# A helical minibinder on dITP/XTP pyrophosphatase

The binder covered a patch of aromatic and aliphatic side chains, bordered by polar and charged residues, on a dITP/XTP pyrophosphatase from unclassified Euryarchaeota. Its 63 residues presented two helices to this surface. All structures and effects described here came from computational prediction and were not confirmed by experiment.

Target sequence: MADKRTILFVTSNSGKLDEAKLALHPFGLNVESFHFNEEFPEIEEIQSSELRHVAKDKLRKAVAIVKNSSNKLGVMVEDAGFFIEALDGFPGVYSSYVHKTLGIKGIMKTLTDNKNRDACFKCVIGIHLDGEELFFEGECKGQVSEKALGTNGFGYDPIFVPNQGNGRTFAEMNREEKQKFSHRGKAMEALRAYLQGRNQSPTSNQCSGS

Starting binder: MPNMSVKEKSEHLKKTLNVLDLILKVLAEDYGDPEIRKQYEFFLEMKAQIQIEYDKAKRREAQ

This is the structural model for those sequences.
Amino acid sequence: MADKRTILFVTSNSGKLDEAKLALHPFGLNVESFHFNEEFPEIEEIQSSELRHVAKDKLRKAVAIVKNSSNKLGVMVEDAGFFIEALDGFPGVYSSYVHKTLGIKGIMKTLTDNKNRDACFKCVIGIHLDGEELFFEGECKGQVSEKALGTNGFGYDPIFVPNQGNGRTFAEMNREEKQKFSHRGKAMEALRAYLQGRNQSPTSNQCSGS
Amino acid sequence: MPNMSVKEKSEHLKKTLNVLDLILKVLAEDYGDPEIRKQYEFFLEMKAQIQIEYDKAKRREAQ
Repeated sequence: MADKRTILFVTSNSGKLDEAKLALHPFGLNVESFHFNEEFPEIEEIQSSELRHVAKDKLRKAVAIVKNSSNKLGVMVEDAGFFIEALDGFPGVYSSYVHKTLGIKGIMKTLTDNKNRDACFKCVIGIHLDGEELFFEGECKGQVSEKALGTNGFGYDPIFVPNQGNGRTFAEMNREEKQKFSHRGKAMEALRAYLQGRNQSPTSNQCSGS
Repeated sequence: MPNMSVKEKSEHLKKTLNVLDLILKVLAEDYGDPEIRKQYEFFLEMKAQIQIEYDKAKRREAQ
């Protein structure tokens, strides 16, 4: 039987997978992972702060690797970046590699004595759905903390304090708390809303409130 | 849909080059570690590629 309620999420990151499941499973949308090793981004690509270009490339590669998703709702990828204002947006699109190499300690060294701690997480979800490529974005503004705090989450979570998080890092929050503020939570909410509107009758509610 | 200007592209590339210099400095502190050397070499190559793109953008800016 075709499983049109299942999204194939092409990722090797268990944190991303867990957050996608948290966002989508309550609405009857199953998420299955399709695992492949992430590779370092091509050096020759045009440097850009635009995650959408990276997400689009990742989506096209993921569709080619999966080979057949016709019995599923779609194939999904995600690209996220941590953008530090004092570093002119770096690591940005290079966030995963920089985390695996320079790490949180190295990033904190680059910010020593820097008073500008402004930062932003951004996320782009790409989904191939019924022959179309669709993209959903999310953003969370905040600050780089002075030290790493907390053990939840992943990546740069221990050094990021969202502006509306009461001074705690993402790593000091549980998954449900993080989802309320996070770039990925917002992007997943946009995806979910699109999918629900697609399956519901478009009513005359376009001009109503909310 | 407007295209990004050549000047805006060159300014972004220059900022990225400056940050890569900082990263290379941080990695150089531990260059004796083989894994750090591999990372250093990768960022050095990234800098070289971005320098090429920056030089192209600057030449187009000067046309």

Each variant was built from, and compared with, the best design up to that point, called the template.

## Helix 1 and the surface around target Phe90

The first variant combined V19A and L22A. In binder helix 1, Val19 had rested on the target's Leu87 and Phe90, and Leu22 on its Thr110. The variant was predicted to bind no differently from the template and was not kept. Ala19 still reached Phe90, while Ala22 made no steady contact. Binder Thr16 and Ile50 newly met target Phe90 and Tyr94, respectively, perhaps offsetting the loss.

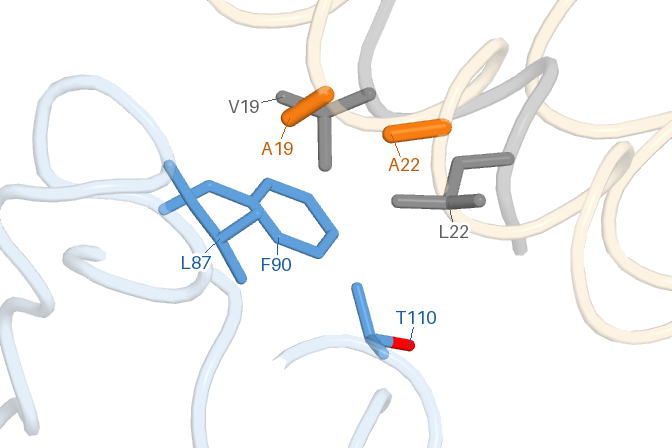
V19A and L22A beside Leu87, Phe90 and Thr110, with old side chains gray, new ones orange and target residues blue. The close-ups each come from a single predicted structure, whose polar contacts are dashed; a bond that most other predictions lack is treated as absent in the text.

T16I replaced a helix 1 threonine that had no steady target contact. It produced weaker predicted binding, and the complex could not be modelled with confidence. The larger side chain may have lacked room, although no contacts established this.

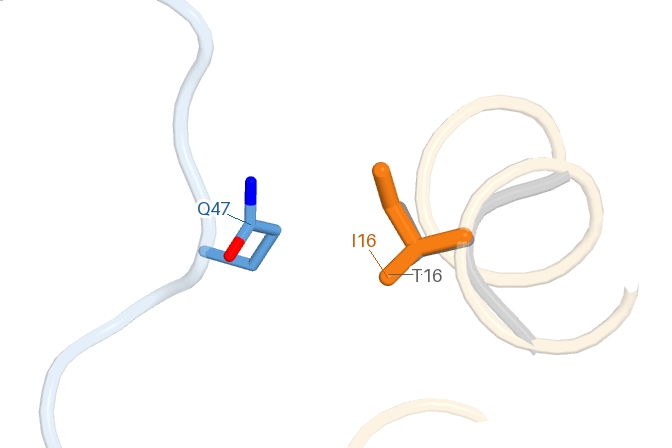
T16I near target Gln47, with the variant laid onto the template's pose.

V19K and I23M altered Val19 and its helical neighbor Ile23, which lay against target Phe90 and Leu102. With both mutations, predicted affinity fell and no reliable pose emerged. Placing lysine's charge against nonpolar side chains was a plausible cost, but the methionine could also have contributed.

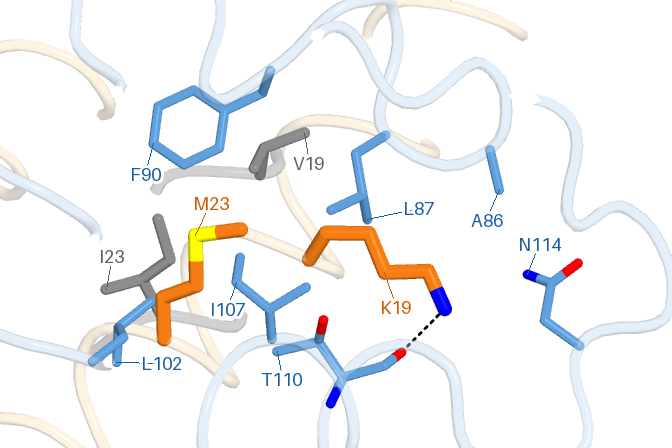
V19K and I23M among target residues including Leu87, Phe90, Leu102 and Thr110.

I23W changed the same isoleucine, while F42Y changed a helix 2 phenylalanine lying on target Tyr97. The pair left the modelled hold looser, with the binder's placement uncertain. Tryptophan may have been too bulky beside Phe90 and Leu102, though the added hydroxyl at position 42 was not tested separately.

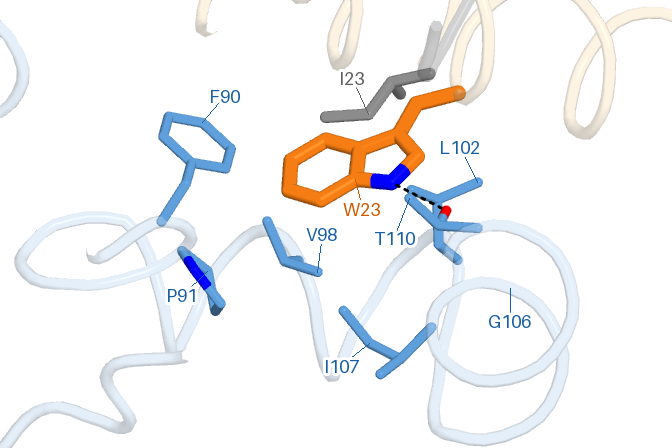
I23W surrounded by target Phe90, Val98, Leu102 and Thr110.

L13W enlarged a helix 1 residue with no lasting target contact. Its predicted effect on binding was neutral. Tryptophan found no steady partner either, so its extra surface apparently went unused. The starting design remained the template.

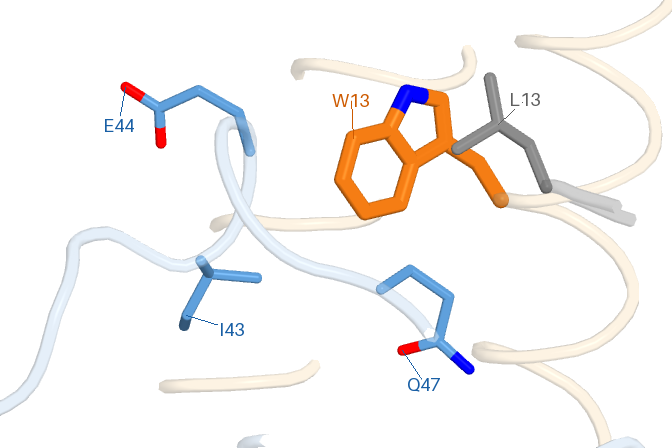
L13W near target Ile43, Glu44 and Gln47.

## The charged rim and its nonpolar neighbors

K15R exchanged one positive side chain for another in helix 1, where Lys15 touched target Asp88. The variant was expected to bind about equally well and was not retained. Arg15 kept the contact and added a salt bridge, but such pairs often gain little at an edge where water competes for both charges.

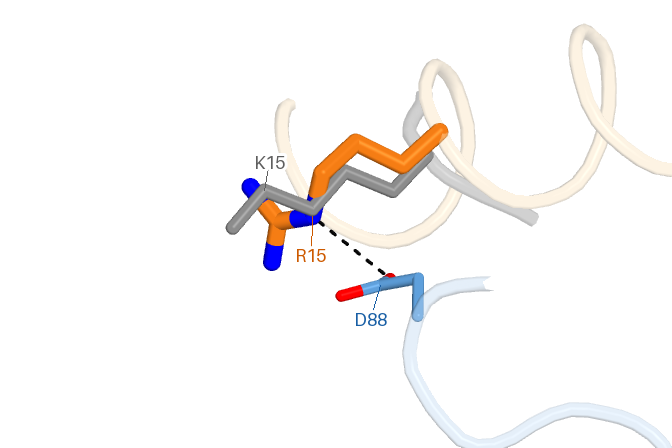
K15R beside target Asp88.

L27K and F43R put charges into both helices. Leu27 had contacted target Leu102, and Phe43 the target's Tyr97, Val98 and Thr101. This variant was a weaker predicted binder than the template and had no dependable pose. Either charge could have been costly to shield from water against this largely nonpolar surface.

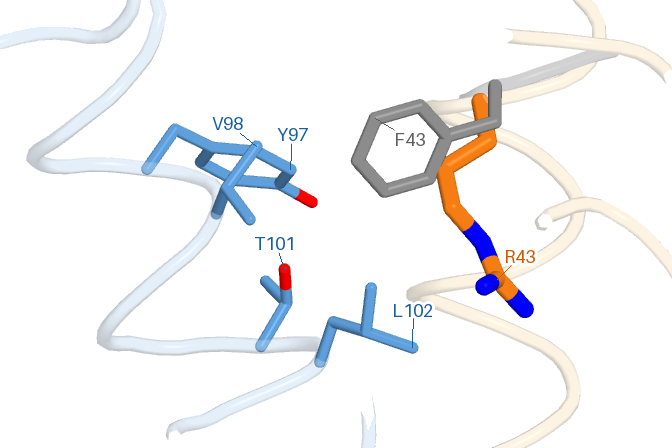
F43R near target Tyr97, Val98, Thr101 and Leu102, with the variant laid onto the template's pose.

E29K reversed the charge of a helix 1 glutamate that formed a salt bridge with target Lys109. The result was tighter predicted binding, and the variant became the template. Lys29 had no steady target partner, while binder Ile50 came against target Tyr94. A small shift in seating may have helped, but the contacts did not clearly explain the gain.

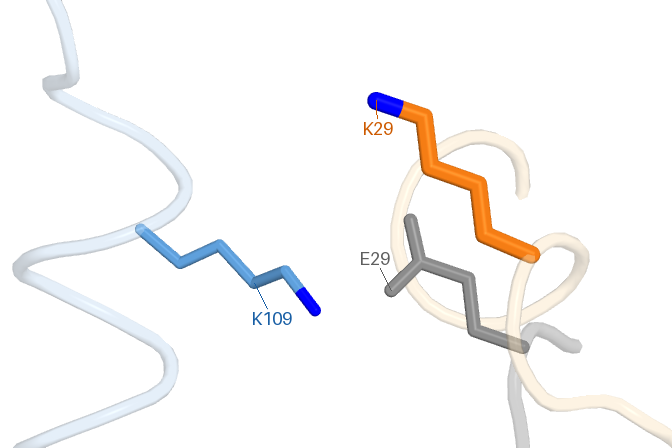
E29K beside target Lys109.

L20Y replaced a helix 1 leucine that, in the new template, leaned on target Phe90. Predicted affinity fell sharply, and the model no longer placed the binder with confidence. The site probably suited a compact aliphatic group and could not accommodate a rigid ring with a polar tip.

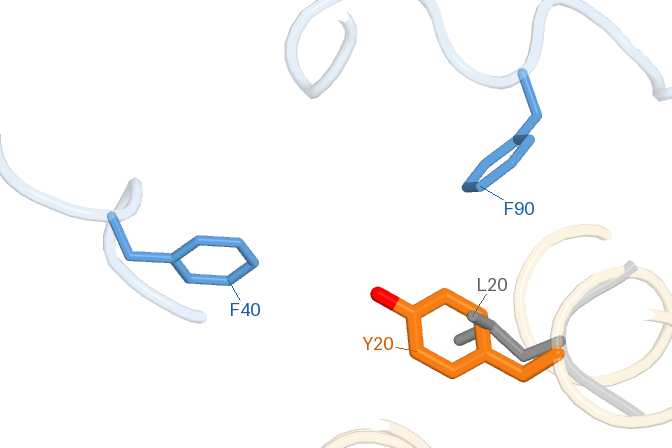
L20Y near target Phe40 and Phe90.

K15T and V19A shortened the binder side chains touching target Asp88 and the Leu87–Phe90 pair, respectively. They left the computed grip looser and were dropped. Thr15 still touched Asp88, but Ala19 reached only Phe90. Binder Thr16 gained target Tyr94, while binder Met4 lost target Ser49. Since V19A had been tolerated alongside L22A, suspicion fell on the lost charge near Asp88, although the differing backgrounds left this unproven.

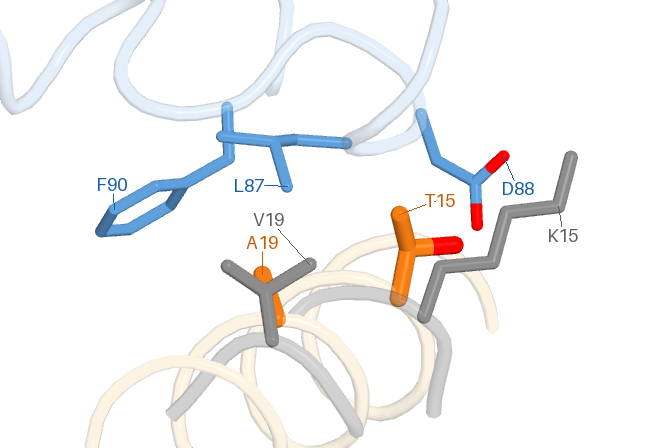
K15T and V19A opposite target Leu87, Asp88 and Phe90.

## The target's tyrosines and the binder's N-terminus

H12F and M46F introduced a phenylalanine into each helix. In the template, His12 touched target Ser49, and Met46 lay on target Tyr94 and Tyr97. The predicted effect was strongly favorable, and both mutations were carried forward. Phe12 kept Ser49 and added Tyr94, while Phe46 spanned Phe90, Tyr94 and Tyr97. Binder Gln39 also gained a hydrogen bond to the backbone of target Leu102. The two rings probably fitted the aromatic cluster more fully, though their separate contributions were unknown.

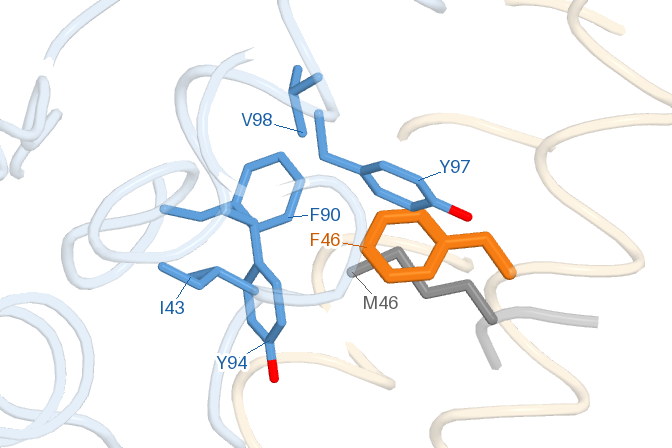
M46F among target Ile43, Phe90, Tyr94, Tyr97 and Val98.

N3Y changed an N-terminal loop residue without a steady partner, and F43M changed the helix 2 residue now resting on target Leu102. The variant was predicted to bind better and became the template. Tyr3 nestled against the target's Ser48, His53, Lys56 and Asp57, hydrogen bonding to the last, while Met43 retained Leu102. Binder Thr16 gained target Tyr94, and binder Gln39 lost a hydrogen bond to the backbone of target Thr101. The new tyrosine contacts offered one explanation, and a better fit by flexible methionine another.

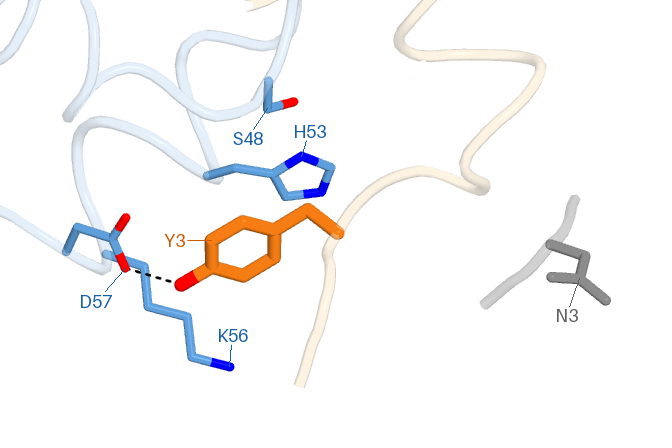
N3Y beside target Ser48, His53, Lys56 and Asp57, with the old binder laid onto the new pose.

## The flanks of the interface

K9M and L22M altered helix 1, where Lys9 hydrogen bonded to target Gln47 and Leu22 touched target Thr110. This variant matched the template in predicted binding and was set aside. Met9 lay against Gln47 without the hydrogen bond, Met22 turned to target Leu87, and binder Asp30 gained packing against target Lys109. The exchanges seemed to balance.

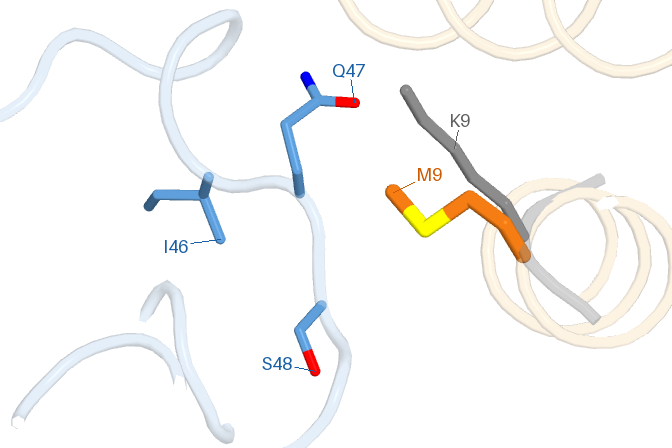
K9M near target Ile46, Gln47 and Ser48.

I36Y replaced a helix 2 isoleucine touching target Lys109. It left predicted binding unaltered and was not adopted. Tyr36 touched the same lysine, suggesting that this edge had room for a ring but nothing more to offer it.

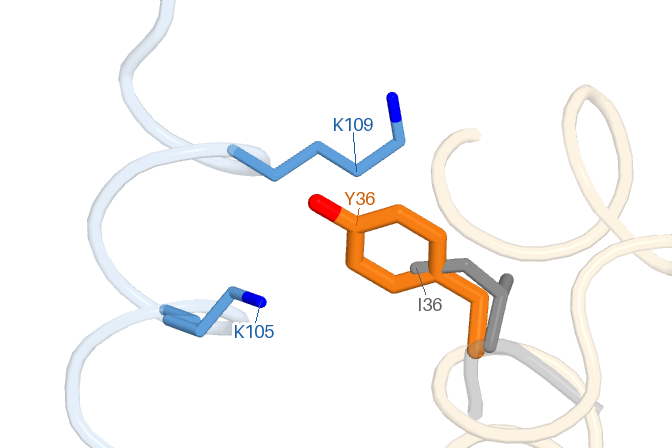
I36Y beside target Lys105 and Lys109.

Y3F removed the hydroxyl from binder Tyr3, which bonded to target Asp57 and adjoined Ser48, His53 and Lys56. The accompanying E53Y replaced a helix 2 glutamate touching target Glu44. Predicted affinity held steady, and the template stood. Phe3 lost all steady contact, while Tyr53 met target Ile43 and Gln47. Binder Lys9 traded its hydrogen bond to Gln47 for packing, binder Leu13 joined it there, and binder Phe12 reached target Ser48, but binder Ile50 lost Ile43. The hydroxyl probably held the loop in place, yet that attachment was either dispensable or compensated.

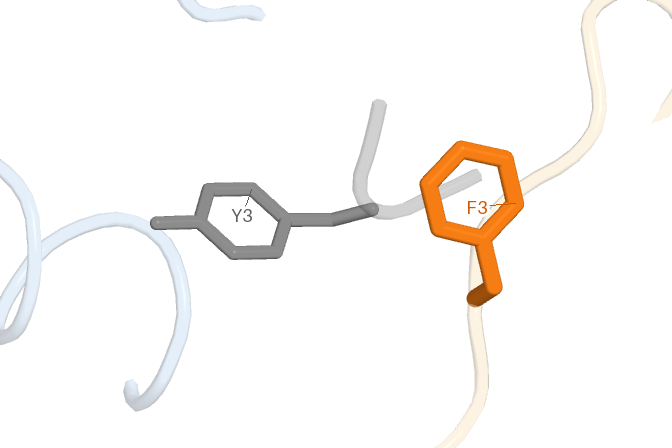
Y3F, with the old binder laid onto the new pose and no target residue close enough to be drawn.

## The interface as a whole

The best design carried N3Y, H12F, E29K, F43M and M46F. It had a confidently modelled interface and far better predicted binding than the starting design.

Final binder: MPYMSVKEKSEFLKKTLNVLDLILKVLAKDYGDPEIRKQYEFMLEFKAQIQIEYDKAKRREAQ

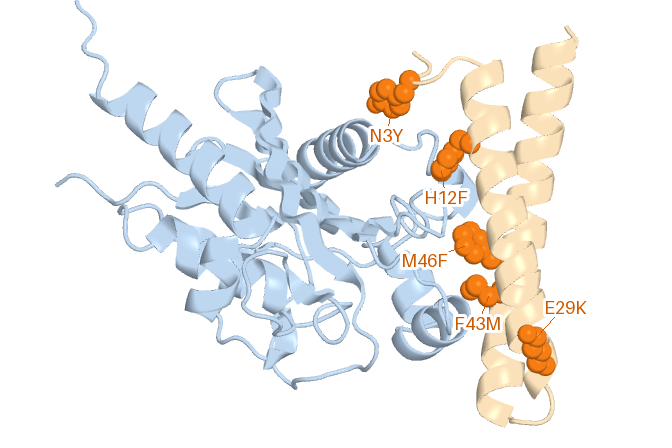
The final complex, with the target pale blue, the binder pale orange and side chains that differ from the start as orange spheres.

The predictions favored phenylalanines at binder positions 12 and 46, introduced together against target Tyr94 and its neighbors. Beside them, compact aliphatic residues at 19, 20, 23 and 27 covered the target's Leu87, Phe90 and Leu102, with methionine at 43 completing the nonpolar face. Tyrosine at 3 offered a hydrogen bond to target Asp57, though its value was uncertain.

At the rim, the predictions favored lysine over glutamate at binder position 29 and accepted lysine or arginine at 15, while larger rings at 13 and 36 added nothing. They argued most strongly against tyrosine at 20, and also against isoleucine at 16. With less certainty, because these mutations came in pairs, they disfavored tryptophan at 23 and positive charges at 19, 27 and 43.